Designing a nanobody against ribosomal protein bS6

The target is small ribosomal subunit protein bS6 from Cyanophyceae.

Target sequence: MSHSYELVYILRPDLTEEQVQQVVNKYRDLLIEQKAEDVQIKIWGKRRLAYPIAKHQDGTYVQVNYTGDGTQVAPVERAMRLSDEVIRYLTIKLEEKKSAAKASESAQADKAEV

Starting nanobody, numbered sequentially along the chain: QGQLVESGGGLVQPGGSLRLSCADAGSFYDTDIIAWYRQAPGKERELVARILFGDDTYYADFVKGRFTISRDNAKSTLYLQMNSLKPEDTAMYYCARIPLGRGGPLTYWGQGTRVTVSA

Here is the predicted structure of the unmutated complex.
């Protein structure tokens, strides 16, 4: 059974743009290794945290949407928990995907912005 | 922290419209995820729509263009405009707030507002 997932994570604010891209690529590759499909990544940039984390007032926000069966969540979050770069992460389970033909069309339409 | 209070539910005929509101005693932050969920009798709670980072919207597949999530920052209020309602939309509707940037799993839920769609 596959679902759409949304992973939002926050990186330390003191990383360079190159370092941010390297971290983003690392977790993209891990998702693909864990058999995630349709991985879409948006880097939102540095934003004020709703609340400080470990004395940081800001963080670099990254949004990742992917399709998977849920087996991706634990290993990706474990890697983030162990990292020096990721200060916060959250995975949201969005919706169940149906058969490949229907799910493919519906998923694209549902991910479009209004 | 702030309290989420839903309103606007009720009994409506199929094809009708309702506008749900969710008031928060505090302010919504641009770094929060704010959302509407629903739970029909005997079913698990499911995401209806969410706003990410104050602007990026997502709708579940079953919405099919019938619902619109929006917010009014001046009133600290989240809305769900529901049009072309179907009996399958009958459920308790909940407002949710997920502030990113905090430690721990902090989802704040309202008490819900009931929507009944019946012929």

All structures and binding effects here are predicted, not measured, and may be mistaken.

The first candidate is T31D/I98F/P105G, which in silico should raise affinity for the target. In CDR1, D31 trades threonine's hydrogen bond to the backbone of target A50 for one to target Y61. In CDR3, the larger F98 covers target I92 as well as L90, while position 105 still has no lasting contact. The pose shifts, and no single mutation can take the credit. This candidate becomes the parent, the design on which further mutations are made.

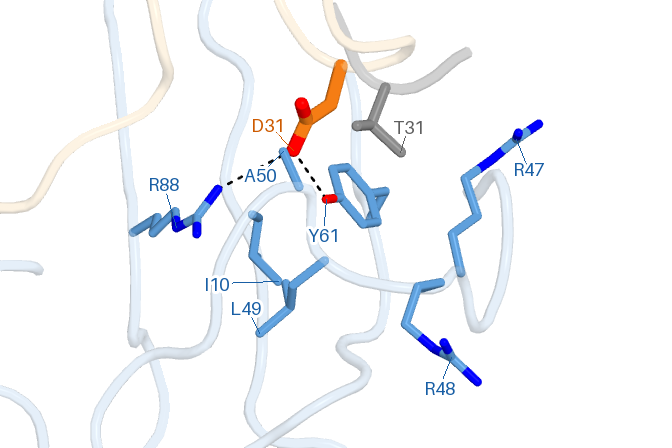
T31D near target A50 and Y61, with the old side chain gray, the new one orange and target residues blue. The close-ups each come from a single predicted structure, whose polar contacts are dashed; the text counts only contacts that most of the models share.

D56S/Y58N/G101Q is worth a look, because it is predicted to impair binding severely. The parent's CDR2 rests D56 against target W44 and Y58 against target L94 and E95. Shortening both may remove that support, but the variant cannot be placed reliably, so the cause is uncertain. The parent stays.

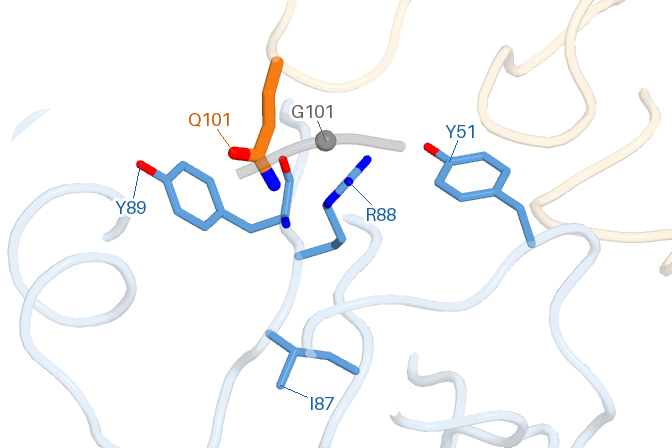
G101Q beside target Y51, R88 and Y89.

The D30E/F53I/G101A/R102K variant's predicted affinity seems lower than the parent's. In CDR2, I53 keeps target Y61 but loses W44, and the binder's L100 leaves target I10 and Y61. New contacts, from E30 to target A50 and from K102 around target R81, apparently do not compensate. The mutations are dropped.

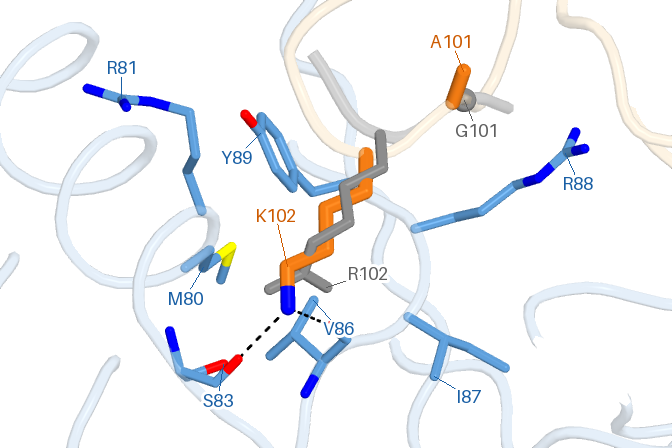
R102K and G101A near target R81, I87 and Y89.

The Y58D/P99L/L100S/G103A variant's modelled affinity probably sinks far below the parent's. The parent's L100, in CDR3, sits in a largely hydrophobic patch that includes target V8, I10 and L90. A small, polar serine would fill it poorly, and D58 could repel target E95. With no dependable pose, both ideas remain inferences, and the parent is kept.

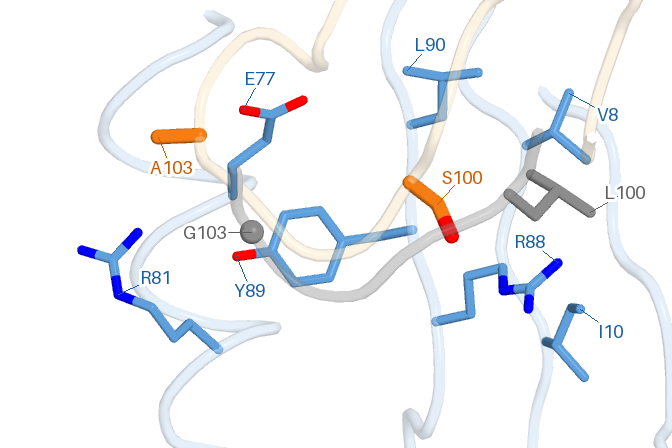
L100S and G103A with target V8, I10, R81 and L90.

In silico, D31Y/R102W/G103Y should lower affinity. The pose shifts, Y31 loses aspartate's hydrogen bond to target Y61, and neither new ring in CDR3 finds a steady partner. Aromatic bulk generally helps only when it has a surface to lie against. None of the three is retained.

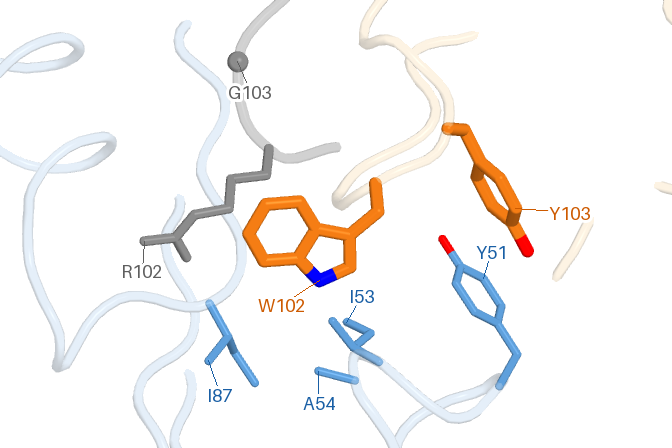
R102W and G103Y near target Y51 and I53, with the old binder laid onto the new pose.

L52W/R102K deserves attention, because it improves predicted binding. In CDR2, L52 touched only target Q63, whereas W52 spans target V8, W44, Y61 and Q63. A broad indole plausibly suits this partly aromatic face of the sheet. As the pose adjusts, K102 settles against target Y51, and the L100 backbone gains a hydrogen bond to target R88, although that leucine leaves target I10 and Y61. The two mutations pass together into the new parent.

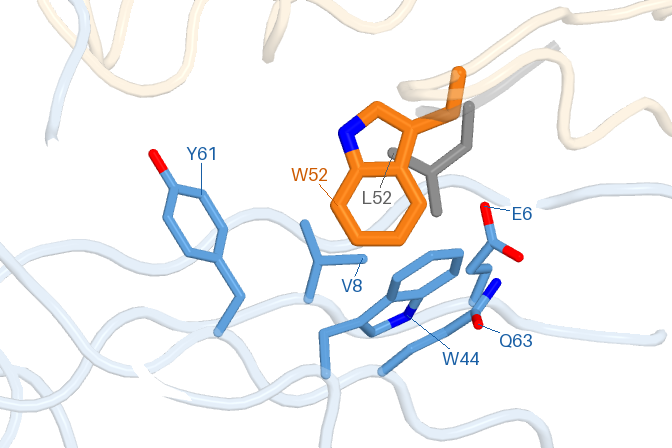
L52W among target V8, W44, Y61 and Q63.

The D31F variant's computed affinity appears far lower than the parent's. Phenylalanine cannot hydrogen bond to target Y61 and lies against target I10 instead. In the shifted pose, the binder's Y29, W52 and F53 lose target A50, Q63 and W44, respectively. One mutation thus seems to unsettle two loops, and D31 stays.

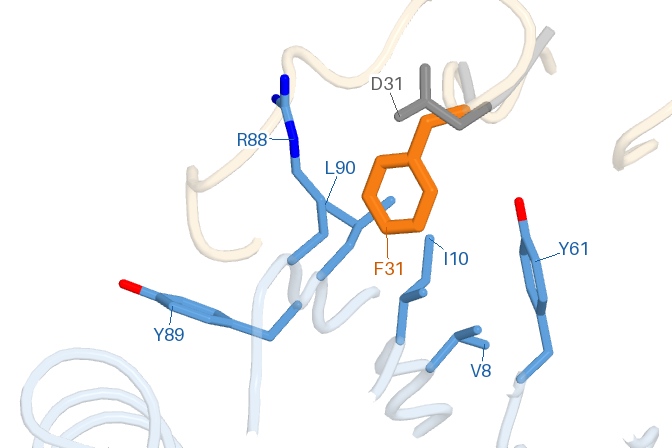
D31F near target I10 and Y61, with the old binder superimposed on the new pose.

The D31P variant's predicted affinity probably falls far below the parent's. Proline still touches target Y61 but makes no hydrogen bond to it, and the binder's Y29 slips off target A50. Contact alone seems insufficient here, though proline's rigid backbone may also distort CDR1. Aspartate is kept.

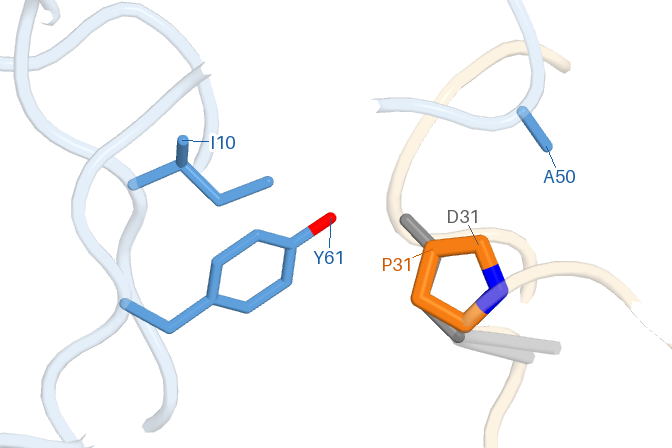
D31P beside target I10, A50 and Y61.

In silico, Y58T/Y59R/K102Y should reduce affinity. The parent's Y58 lies against target L94 and hydrogen bonds to target E95, while the shorter T58 holds neither. R59 only grazes target E95 despite its opposite charge, and Y102 gives up target Y51. Lost reach at position 58 is a plausible contributor. The parent stands.

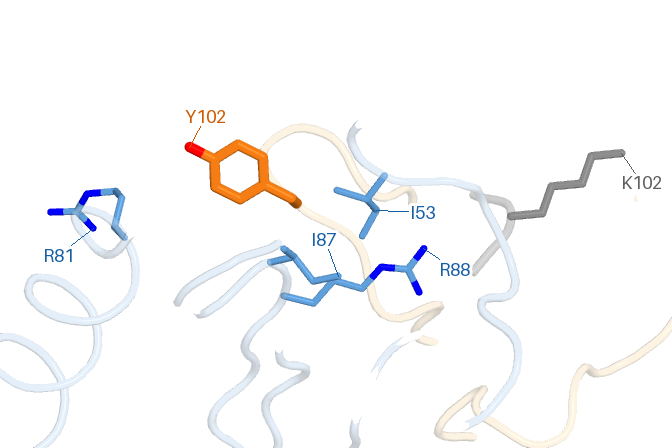
K102Y near target R81 and R88, with the old binder laid onto the new pose.

D31S/Y58H/G104Q merits a look, because it is expected to impair binding. H58 preserves tyrosine's contacts, and Q104 in CDR3 adds a hydrogen bond to target Y89. However, S31 lacks the hydrogen bond to target Y61, and the shifted binder loses backbone hydrogen bonds to target R88 and E95. These losses may outweigh the gain, and the candidate is set aside.

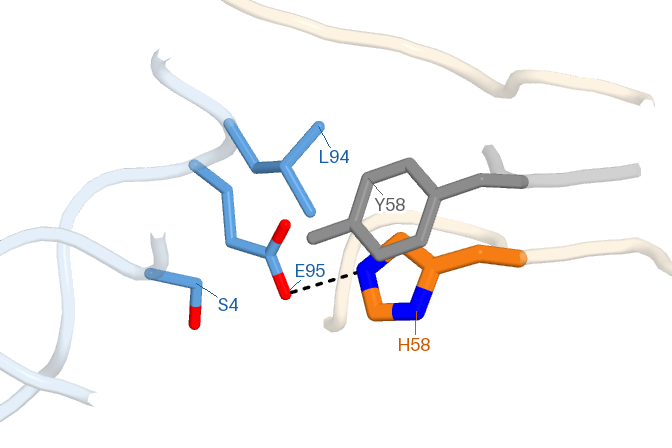
Y58H beside target S4, L94 and E95.

Seemingly, the Y29A/F53L/Y58R/L100F variant's modelled affinity is much lower than the parent's. In CDR1, A29 hardly reaches target A50, and in CDR2, R58 lets go of target L94 and E95. L53 keeps the existing contacts, while F100 reaches more of the hydrophobic patch as the pose moves. The two lost tyrosines may matter, but four simultaneous mutations prevent a verdict on any one. The parent is unchanged.

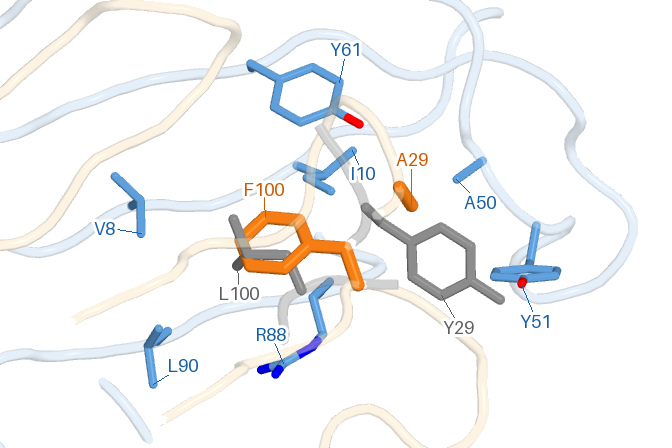
L100F and Y29A with target V8, I10, A50 and L90.

With F53L alone, predicted affinity probably rises above the parent's. L53 keeps target W44 and exchanges target R47 for Y61. The pose shifts, and the binder's L100 gains target I10, Y61 and Y89, so the smaller side chain may help by letting CDR3 seat more fully. A useful mutation can evidently be hidden within an unfavorable group. This candidate becomes the parent.

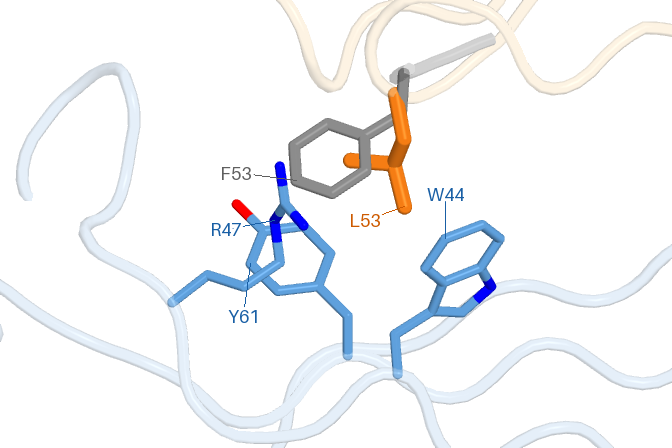
F53L among target W44, R47 and Y61.

In silico, Y58R/G101K should weaken binding. R58 keeps target L94 but loses E95, and the backbone of the binder's framework residue D61 also loses its hydrogen bond to that glutamate. In CDR3, K101 gains a salt bridge to target E77 and a backbone hydrogen bond with target Y89. These attractive additions apparently fail to offset the losses, and neither mutation is kept.

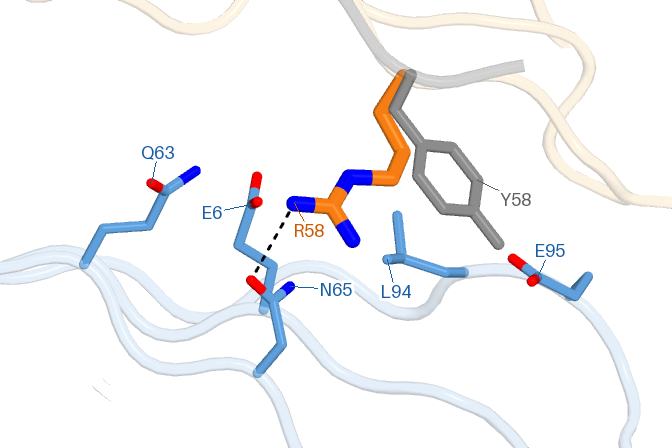
Y58R near target E6, L94 and E95.

W52Q/K102M is worth examining, because it sharply impairs computed binding. Glutamine removes the ring that spanned target V8, W44, Y61 and Q63, and methionine replaces the lysine against target Y51. The missing tryptophan is the likelier cause, but there is no trustworthy pose to confirm it. The parent remains.

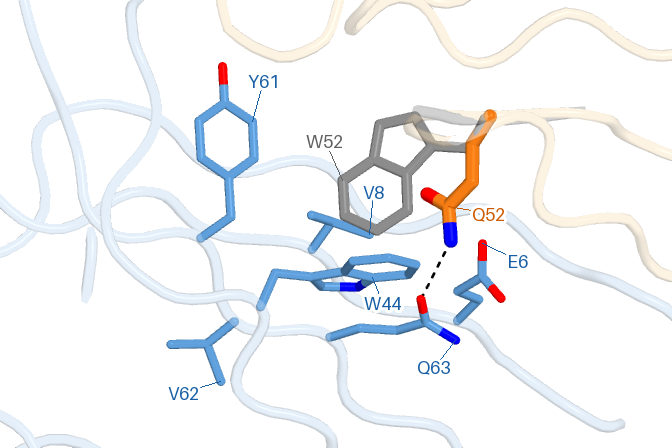
W52Q with target V8, W44, Y61 and Q63.

The L53V/L100D variant's predicted affinity seems far lower than the parent's. Aspartate would put a charge where leucine meets target V8, I10 and L90, and burying an unpaired charge is costly. Valine may also be too short to bridge target W44 and Y61. No reliable complex emerges to test either idea, and both leucines stay.

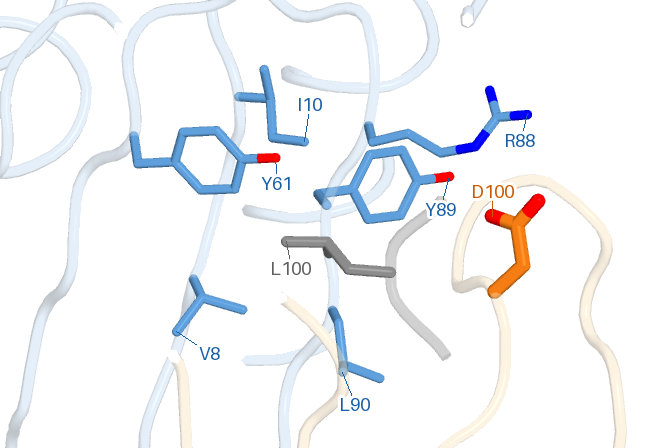
L100D near target V8, I10 and L90, with the variant laid onto the parent's pose.

The Y58K variant's computed affinity probably drops below the parent's. Lysine might be expected to pair with target E95, yet it misses that residue and merely brushes target E6, Q63, N65 and L94. The binder's D56 also loses a hydrogen bond to target Q63. Complementary charge seems of little use without suitable geometry, and Y58 is retained.

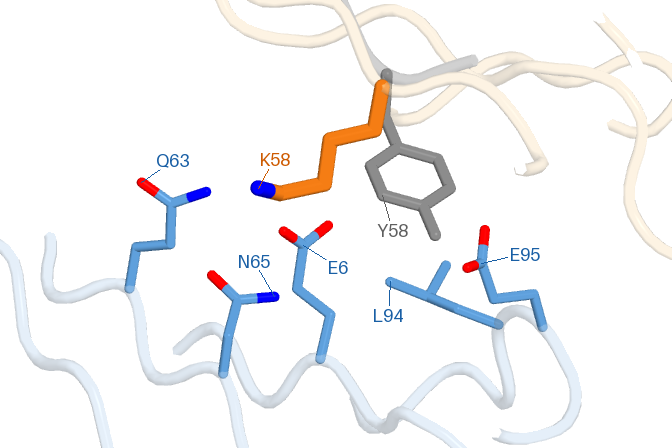
Y58K near target E6, Q63, L94 and E95.

In silico, W52P/L100F/G101A should lower affinity greatly. Proline removes the broad contact around target W44 and constrains CDR2, while phenylalanine changes the shape presented to target V8, I10 and L90. The variant has no convincing placement, so contacts cannot settle the cause. It is not carried forward.

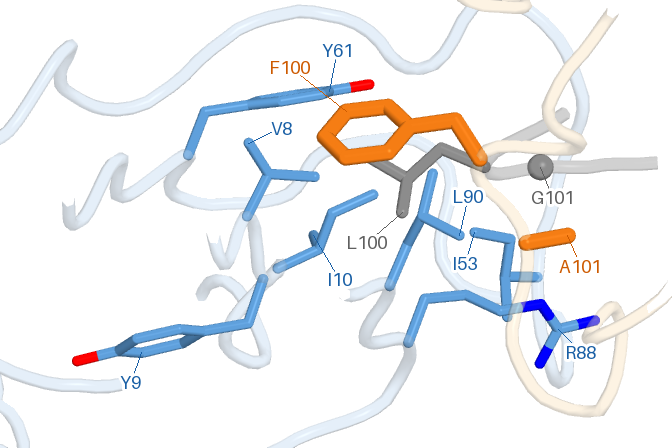
L100F and G101A near target I10, R88 and L90, with the variant superimposed on the parent's pose.

L53F/Y58R/P99A/G103E is worth a look, because it is predicted to improve binding. Here R58 lies against target L94, forms a salt bridge with target E95 and hydrogen bonds to target S4. E103 reaches target R81, where glycine had no steady partner, and the binder's framework Y37 gains a hydrogen bond to the backbone of target K93. F53 trades target W44 for R47, and A99, like proline, only skims target L90. Arginine at 58 missed target E95 in earlier candidates, and leucine was favored at 53 when tested alone, so the benefit may depend on the combination. All four mutations are kept.

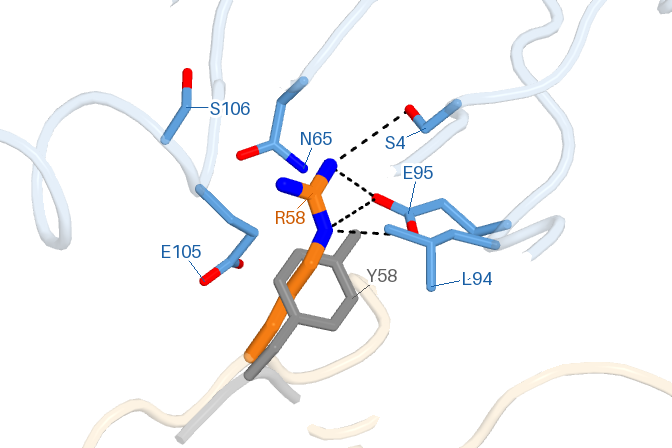
Y58R beside target S4, L94 and E95.

The D31F/I33L/F53D/G104I variant's expected affinity appears far lower than the parent's. It repeats the unfavorable D31F, reshapes a CDR1 side chain lying on target V8, L90 and I92, and replaces a ring against target Y61 with a charge. It also adds bulk at G104, whose backbone hydrogen bonds to target Y89. Without a credible pose these effects cannot be separated, and the parent stays.

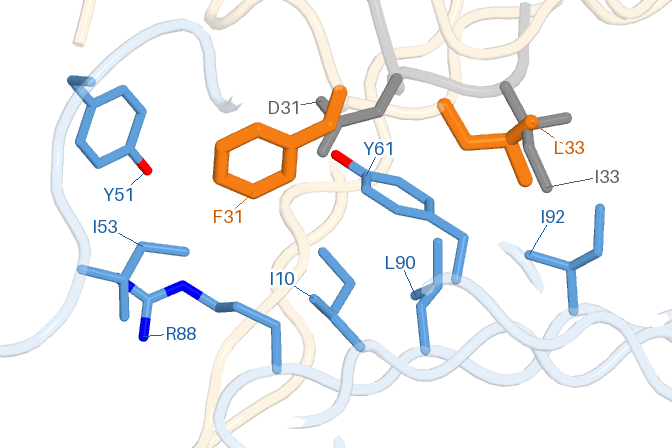
D31F and I33L with target I10, Y61, L90 and I92.

The best design overall is therefore the L53F/Y58R/P99A/G103E candidate, predicted to bind far better than the starting nanobody, with a confidently modelled interface. Because position 53 has returned to phenylalanine, its net mutations are T31D/L52W/Y58R/I98F/P99A/R102K/G103E/P105G.

Final sequence: QGQLVESGGGLVQPGGSLRLSCADAGSFYDDDIIAWYRQAPGKERELVARIWFGDDTRYADFVKGRFTISRDNAKSTLYLQMNSLKPEDTAMYYCARFALGKEGGLTYWGQGTRVTVSA

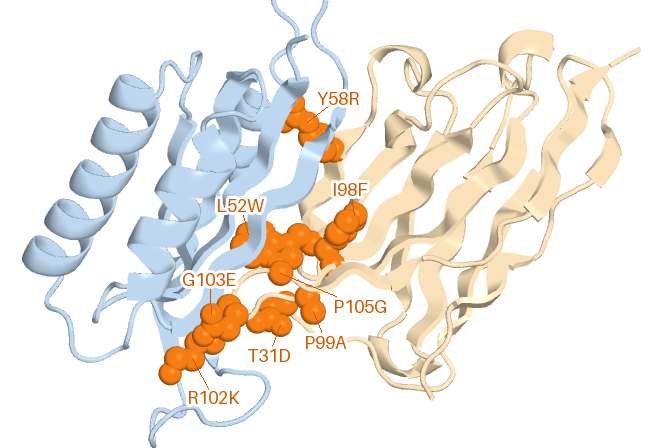
The final complex, with the target pale blue, the binder pale orange and side chains that differ from the start as orange spheres.

The predictions favor a binder that covers the target's sheet with hydrophobic side chains. W52 spans target V8, W44, Y61 and Q63, I33 and F98 cover target L90 and I92, and L100 fills the patch around target V8, I10 and L90. Position 53 takes leucine or phenylalanine, depending on the accompanying mutations.

Around this core, they favor well-placed polar contacts. The clearest is aspartate at 31, hydrogen bonded to target Y61. Position 58 does best with a side chain that reaches both target L94 and E95, either tyrosine or, in a suitable setting, arginine. The binder's R50 pairs with target E6, its E103 meets target R81, and its glycines at 101 and 104 offer backbone hydrogen bonds to target Y89.

The predictions argue most directly against phenylalanine or proline at 31 and lysine at 58. On the weaker evidence of grouped mutations, they also discourage replacing W52, making position 100 polar or charged, shortening position 58, and adding aromatic bulk at 102 and 103.